# Side-chain swaps in a minibinder against a PilZ domain protein

The target was a PilZ domain-containing protein from Bacillaceae.

Target sequence: MRFKRQEAFRYQFGQPLPCTFRIVRIDNKEIESDKGAAEIHDISPRGMRIKTSLDIPPRPRDIQIEVTFMLNDVEFSFIGTLVWQRKTTGDYYYGLQLLLSFQQEEILIREIKRYAVLHNSRQRP

Starting minibinder: MEAEEFLNLSKEEREEYFKKLAEELEEKGKDISDVKIFYLVFVGPKPSELRKKIFEWFQKEIEKQ

The two are predicted to dock like this:
């Protein structure tokens, strides 16, 4: 079955998924940072949208973060680049661009499908 | 302030350093994006050689403004 990942595979969480993140690179330099708390609002193999109270300007510097989360008791840790920031009341949304290996993508898609079935089935009484 | 001295400050003292620096830059009409970004790098974690080098880099970037 052929699937257009950009158009057809972007999963929106009904309840945002908790995650943590760390800054791992600023421009060409490796970074050690403290953890920040965030929530994943949607996800695909190419990117995710997260929300946090932390103000991390994505320009002019190139910022890479490591995002860690649990989905179906499987731990994921992805490296993403901050692409855009949108300020809301008290919080910020960020668009992250991901570059996953084939194996990371395969596992992610499998677990998103499992998650969707479990949460859709349980919410349709 | 030397990098090692900064990294040996308490968390509260490091937070105050960043707050004062942001206020000073804003009073001069300067950009505070780097202060916001590097806050997460320097406020919580233990000293390390990587953080010492990055603090020296951060200071140099601020001085360029």
């Amino acid at each position: 079955m052929r699937f257009k990942r950009q158009e057809a595979f972007r999963y929106q969480f009904g309840q945002p998924l908790p995650c943590t993140f760390r800054i791992v690179r600023i421009d060409n330099k490796e970074i050690e940072s403290d953890k920040g708390a965030a929530e994943i609002h949607d996800i695909s193999p190419r990117g995710m949208r997260i929300k946090t109270s932390l103000d991390i300007p994505p320009r002019p510097r190139d910022i890479q973060i490591e995002v860690t989360f649990m989905l179906n008791d499987v731990e994921f840790s992805f490296i993403g680049t901050l692409v855009w920031q949108r300020k809301t009341t008290g919080d910020y949304y960020y668009g992250l661009q991901l570059l996953l290996s084939f194996q990371q993508e395969e596992i992610l898609i499998r677990e998103i499908k499992r998650y969707a079935v479990l949460h859709n089935s349980r919410q349709r009484p | 302030m030397e990098a090692e001295e900064f990294l040996n400050l308490s968390k509260e003292e490091r937070e105050e350093y960043f707050k004062k620096l942001a206020e000073e830059l804003e009073e001069k009409g300067k950009d505070i994006s780097d202060v916001k970004i590097f806050y997460l790098v320097f406020v919580g974690p233990k000293p390390s050689e990587l953080r010492k080098k990055i603090f020296e880099w951060f200071q140099k970037e601020i001085e360029k403004q």

All structures and outcomes described here are computed predictions, and none was measured at the bench.

## Charged residues on helices 3 and 4

The first candidate carried Glu61→Lys in binder helix 4, and its predicted binding was weaker than that of the starting design. The glutamate had rested against target Arg61 and formed a salt bridge with it. With lysine, the binder could not be placed reliably, plausibly because an attraction had become a repulsion. The starting design remained the parent, meaning the best design so far and the basis for the next swap.

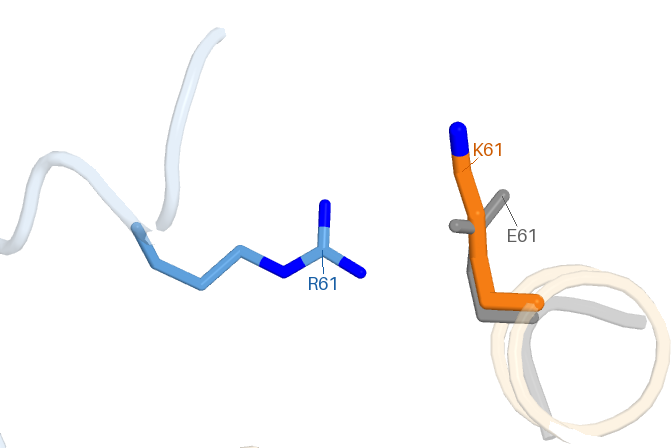
Binder Glu61→Lys beside target Arg61, with the old side chain in gray, the new one in orange and the target in blue. Throughout, dashed lines are the polar contacts of just the one model drawn; some don't hold up in repeat predictions, and the text doesn't count them.

Arg51→Gln, also in helix 4, improved predicted binding. Arginine had engaged target Glu32 through packing, a salt bridge and a hydrogen bond to its backbone, whereas glutamine only grazed that residue. The contacts do not explain the gain, but they show that a well-connected residue can still be replaceable. Gln51 was carried forward.

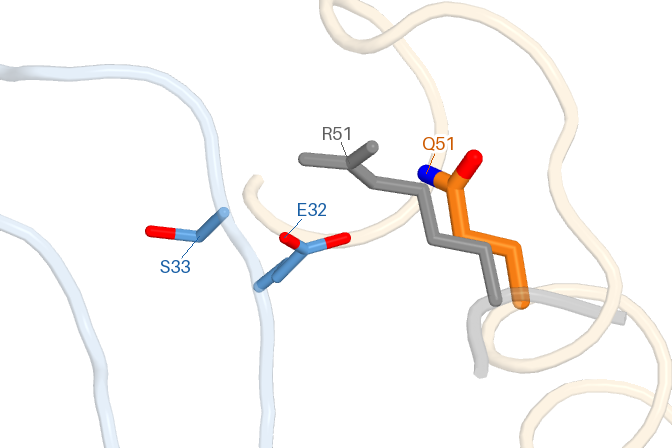
Binder Arg51→Gln with target Glu32 and Ser33.

In helix 3, Asp34→Glu underperformed the new parent in silico. Both acids packed against target Arg61 and formed a salt bridge with it, and binder Trp57 now touched that arginine too. The longer, more flexible glutamate may have been costlier to hold in place for the same pairing.

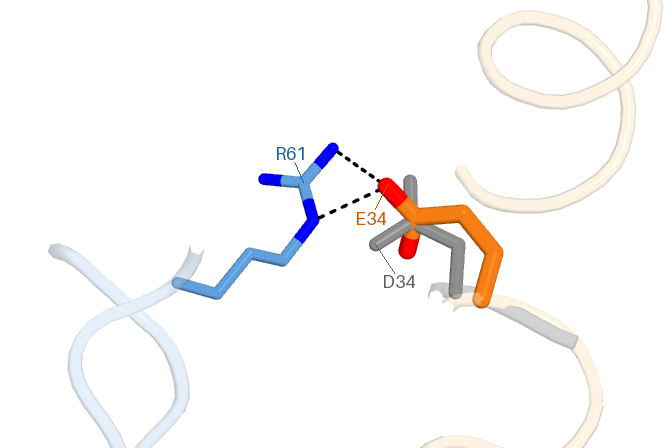
Binder Asp34→Glu next to target Arg61.

## Along helix 3

Ser33→Trp reduced predicted binding. Serine had sat against target Pro57, and tryptophan kept that contact while reaching target Pro60. Aromatic rings often pack well on prolines, so the contacts offer no clear reason for the decline. Touching more of this target loop was not enough to help.

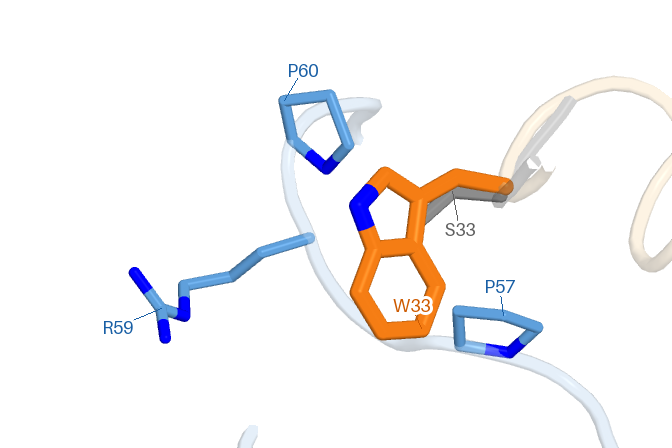
Binder Ser33→Trp with target Pro57, Arg59 and Pro60.

The swap Val41→Asn was predicted to be severely damaging. Valine had packed against target Ile31, and the asparagine candidate had no dependable placement on the target. A likely reason is that an amide gives up hydrogen bonds to water when buried, and an isoleucine side chain offers none in return.

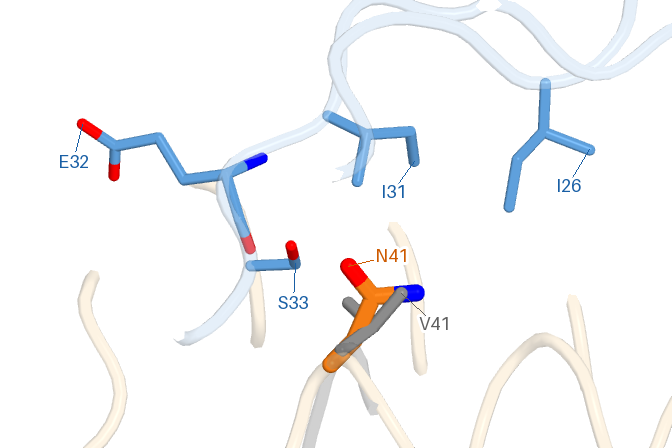
Binder Val41→Asn, overlaid on the parent's pose, with target Ile26, Ile31, Glu32 and Ser33.

At the same position, Val41→Ile gave weaker predicted binding than the parent. Isoleucine still met target Ile31, but the backbone hydrogen bond between binder Leu40 and target Asp34 disappeared, perhaps because the extra carbon nudged the chains apart. Taken with the asparagine result, this suggests that nonpolar character mattered most here and that size mattered too.

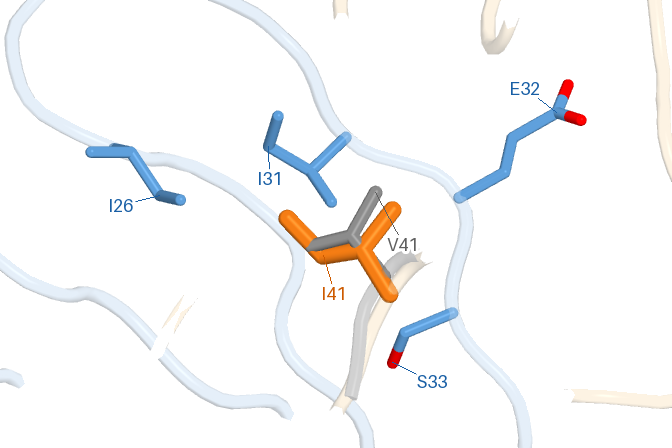
Binder Val41→Ile among target Ile26, Ile31, Glu32 and Ser33.

Ser33→Phe and Phe38→Glu were made together, and predicted binding was greatly reduced. In the parent these positions touched target Pro57 and Ile26, respectively, but the candidate yielded no trustworthy arrangement of the complex. Placing a charge against an isoleucine and adding bulk near the proline could each have hurt, and their effects cannot be separated.

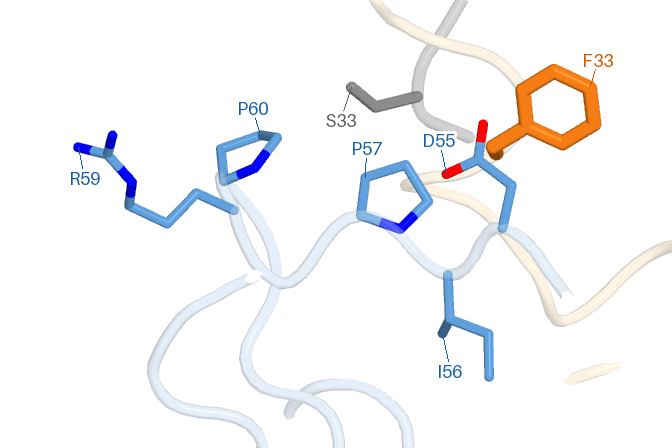
Binder Ser33→Phe, overlaid on the parent's pose, with target Asp55, Ile56, Pro57, Arg59 and Pro60.

A candidate combining Val43→Arg in helix 3 with Gln59→Glu in helix 4 outperformed the parent in silico by a wide margin. Valine had made no consistent contact, whereas the longer arginine brushed target Lys35, Gly36 and Leu54. Position 59 had no lasting partner before or after. Meanwhile, target Asp34 lost its backbone hydrogen bond to binder Leu40 and its packing with binder Pro45. Such light new contacts hardly account for so large a gain, and neither swap can be credited alone. Both entered the parent.

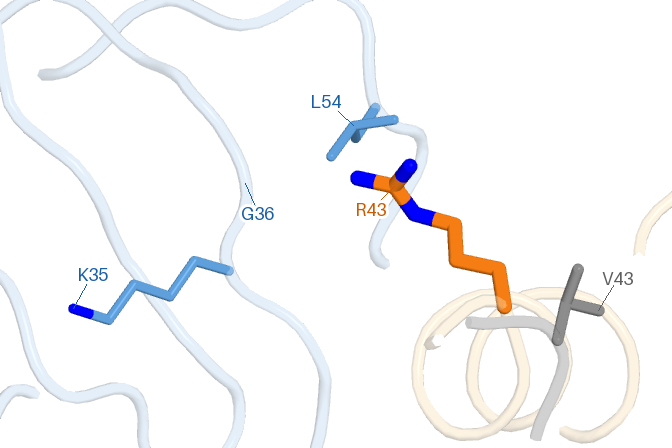
Binder Val43→Arg with target Lys35, Gly36 and Leu54.

## Helix 4 at Trp57

Trp57→Tyr was predicted to diminish binding sharply. Tryptophan had spanned target Ile26 and Lys29. Tyrosine kept the lysine contact and added a hydrogen bond to target Arg61, but no longer reached Ile26. The broad indole ring probably supplied nonpolar coverage that a new polar contact could not replace.

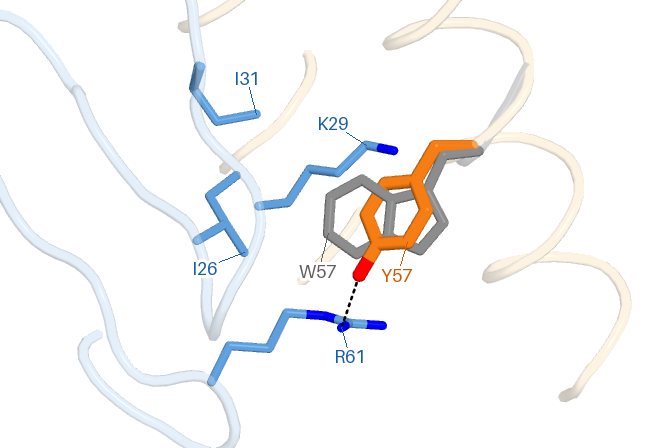
Binder Trp57→Tyr with target Ile26, Lys29, Ile31 and Arg61.

Pairing Gln51→Gly with Trp57→Phe made predicted binding much weaker. In this parent, Gln51 formed a hydrogen bond to the backbone of target Glu32, which glycine lost. Phenylalanine, like tyrosine, held target Lys29 but missed Ile26. Elsewhere, binder Ile37 left target Pro57 and binder Ser48 lost its hydrogen bond to target Glu32, while polar links appeared to target Arg59 and Asp34. The smaller ring and glycine's tendency to loosen helices are both possible causes.

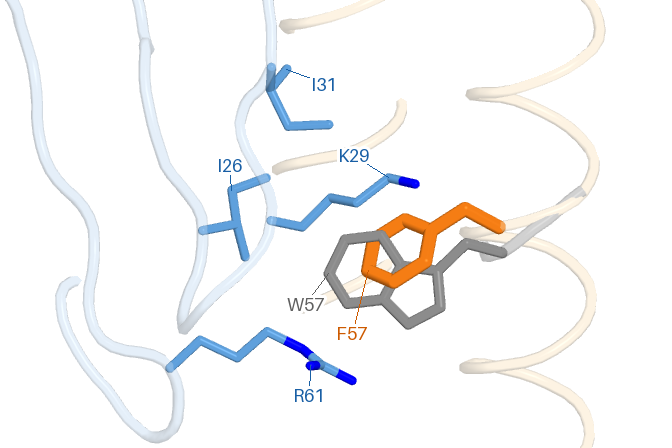
Binder Trp57→Phe with target Ile26, Lys29, Ile31 and Arg61.

## The loops flanking helix 3

With Ile32→Thr, in the binder loop before helix 3, predicted binding was essentially unchanged. Neither residue made sustained contact with the target, which is consistent with the position accepting either a nonpolar or a polar side chain. The parent kept its isoleucine.

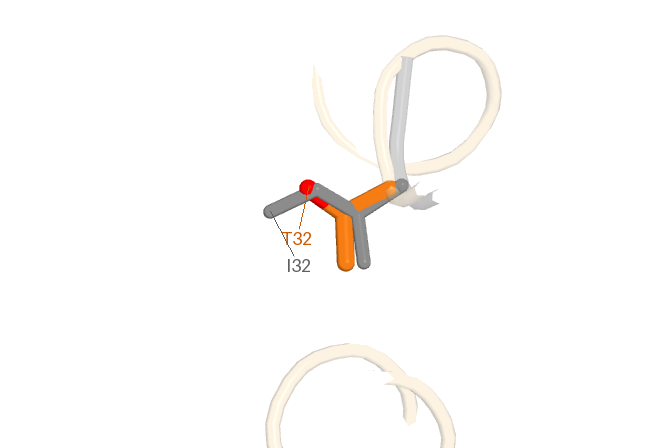
Binder Ile32→Thr, with no target residue near enough to be drawn.

Pro47→Asn, in the loop between helices 3 and 4, was predicted to be advantageous. Position 47 had no steady hold on the target in either form, but neighboring binder Lys46 now packed against target Glu32 and formed a salt bridge with target Asp34. Removing proline's backbone constraint may have let the loop turn its lysine toward these acids. Asn47 was carried forward.

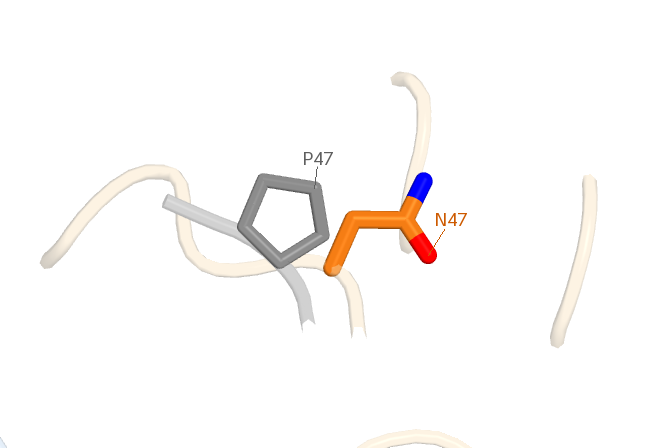
Binder Pro47→Asn, with no target residue close enough to show.

## Packing positions on helices 3 and 4

Leu50→Lys in helix 4 greatly reduced predicted binding. Leucine had lain against target Glu32, and lysine found no stable partner despite its complementary charge. The binder also seemed to shift. Its Phe55 met target Ile26 and Lys29 and its Glu59 paired with target Arg61, while its Ile37, Phe38 and Ser48 lost contacts. Leucine may have been using the glutamate's nonpolar carbons, so a nearby acid need not call for a base.

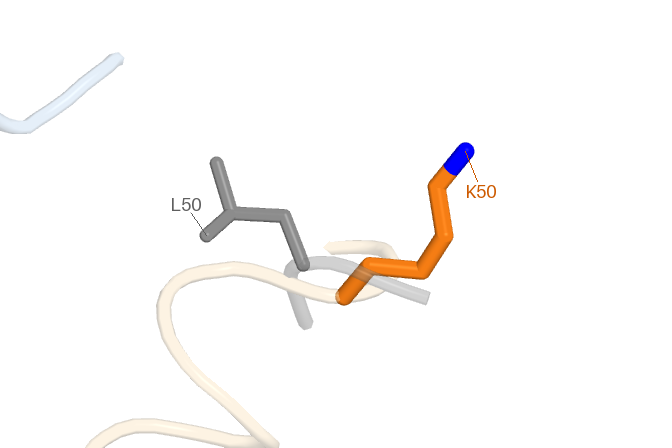
Binder Leu50→Lys, with the parent overlaid on the new pose and no target residue near enough to be drawn.

The Ile37→Met candidate underperformed in silico. From helix 3, isoleucine had touched target Ile26, Pro57, Arg61 and Ile63. Methionine retained the nonpolar partners but dropped Arg61, and binder Lys36 stopped packing against target Asp55. The branched, stiffer isoleucine probably fitted this patch better than a flexible chain of similar size.

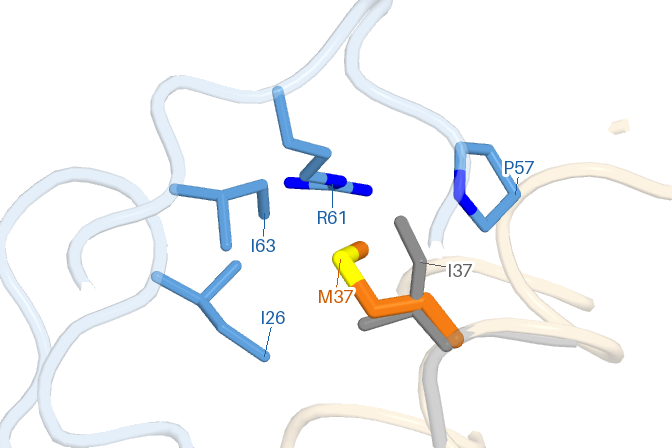
Binder Ile37→Met among target Ile26, Pro57, Arg61 and Ile63.

Together, Leu40→Trp in helix 3 and Gln51→Pro in helix 4 were predicted to be highly damaging. Position 40 traded target Ile56 for Leu54, and proline lost the hydrogen bond to the backbone of target Glu32. The binder loop also gave up the Lys46 salt bridge and the Ser48 hydrogen bond. Tryptophan's bulk or a proline distortion of the helix could have been responsible, but neither was tested alone.

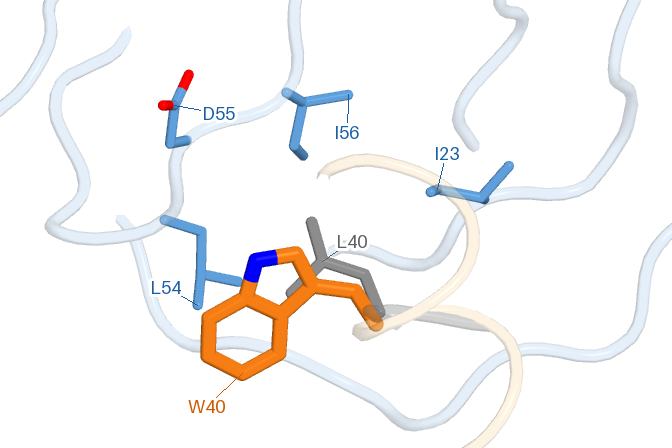
Binder Leu40→Trp with target Ile23, Leu54, Asp55 and Ile56.

Leu50→Phe with Gln51→Tyr left predicted binding far weaker. Position 50 moved from target Glu32 to Ile31, while tyrosine preserved the bond to the Glu32 backbone. Binder Lys46 lost its packing and Ser48 its hydrogen bond with that glutamate. Binder Asp34 replaced Ile37 in packing against target Arg61, and the backbone of binder Gly44 gained a hydrogen bond to target Asp34. The adjacent rings may have been too bulky to preserve the arrangement around target Glu32.

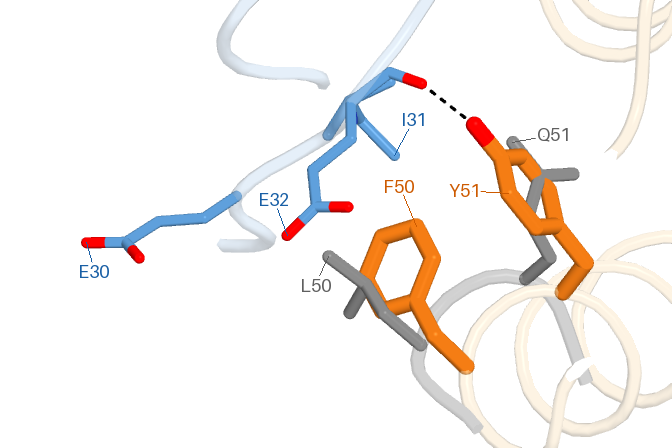
Binder Leu50→Phe and Gln51→Tyr with target Glu30, Ile31 and Glu32.

On its own, Leu50→His was predicted to diminish binding substantially. Like lysine, histidine failed to maintain leucine's contact with target Glu32. Binder Ile37, Phe38 and Lys46 also lost their packing against target Arg61, Ile26 and Glu32, respectively. Both single swaps at position 50 thus disturbed helix 3, suggesting that leucine helped seat the whole binder.

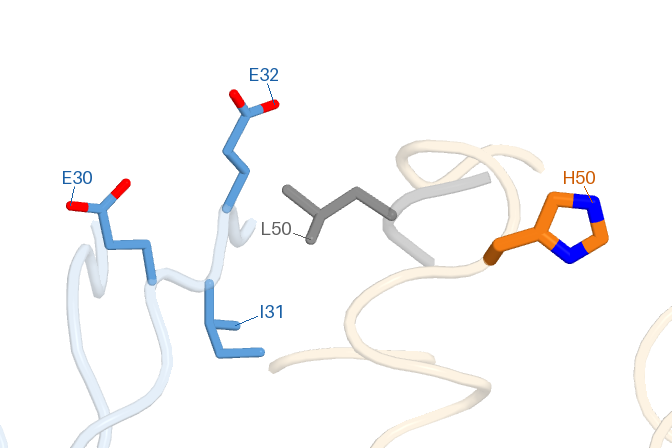
Binder Leu50→His beside target Glu30, Ile31 and Glu32.

A turn farther along helix 4, Ile54→Val was predicted to be tolerated, performing about as well as the parent. Both side chains packed against target Ile31, so the shorter one apparently offered enough nonpolar surface. The swap was not adopted.

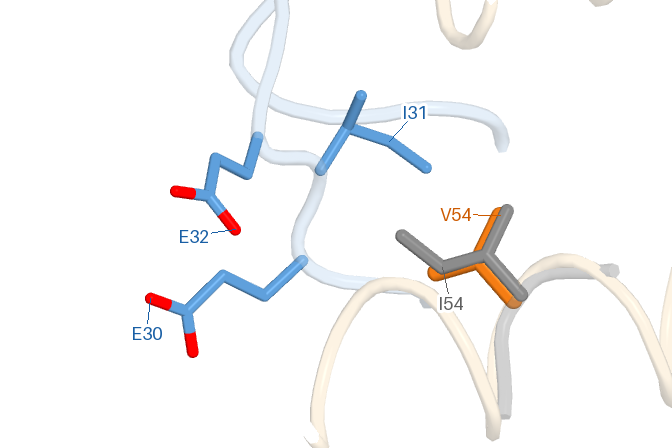
Binder Ile54→Val beside target Glu30, Ile31 and Glu32.

## The loop facing target Asp34

Gly44→Ala, just after helix 3, left predicted binding about the same. Glycine had only skimmed target Asp34, whereas alanine packed against it, and binder Leu40 picked up target Leu54. However, binder Lys46 lost its packing with target Glu32 and its salt bridge to target Asp34. The gains and losses may have canceled, and glycine stayed.

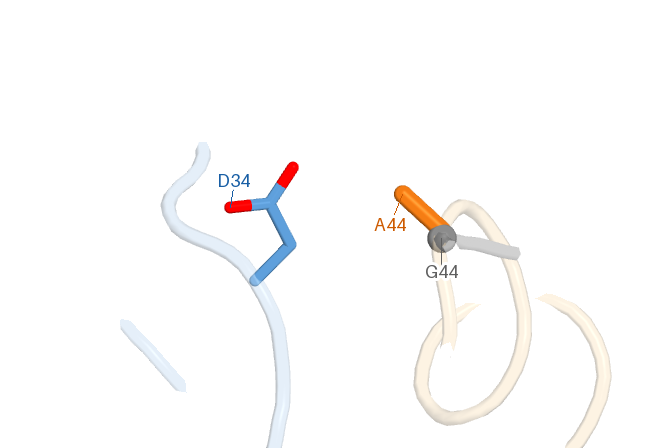
Binder Gly44→Ala next to target Asp34.

## The whole interface

The best design carried Val43→Arg, Pro47→Asn, Arg51→Gln and Gln59→Glu. Its predicted binding was much stronger than that of the starting design, and its interface was modelled with confidence.

Final sequence: MEAEEFLNLSKEEREEYFKKLAEELEEKGKDISDVKIFYLVFRGPKNSELQKKIFEWFEKEIEKQ

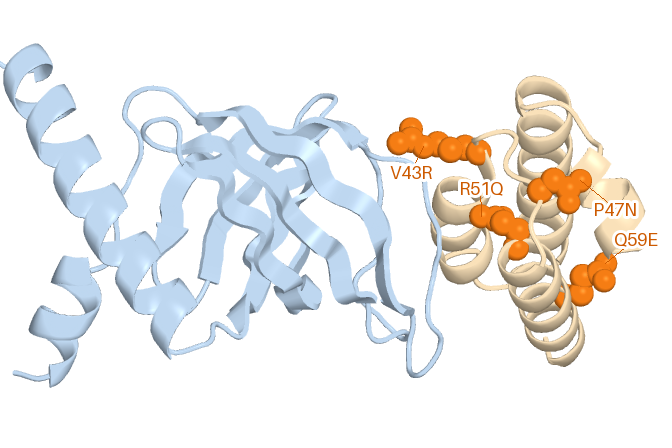
The final complex, with the target in pale blue, the binder in pale orange and the side chains that differ from the start as orange spheres.

The predictions favored closely fitted nonpolar side chains over the target's isoleucines. Binder Ile37, Phe38 and Trp57 covered target Ile26, binder Val41 and Ile54 met target Ile31, and binder Leu40 rested on target Ile56. Among the residues tried, the preferences were branched isoleucine at 37, compact valine at 41, leucine at 50 and the full tryptophan ring at 57, while 54 also accepted valine. Positions 38 and 40 were changed only alongside other swaps, so their needs are less certain.

Around this core, the favored design matched the target's charges. Binder Asp34 and Glu61 paired with target Arg61, binder Lys36 with target Asp55, and binder Lys46 with target Asp34. Neutral binder Ser48 and Gln51 supplied hydrogen bonds to target Glu32. Asparagine was preferred to proline at binder position 47, and Arg43 and Glu59 were favored as a pair.

The predictions argued against polar replacements at binder positions 41 and 50, a smaller ring at 57, a positive charge at 61, a longer acid at 34 and a bulky aromatic at 33. They also favored judging each swap across the whole interface, since a new contact in one place often came with a loss in another.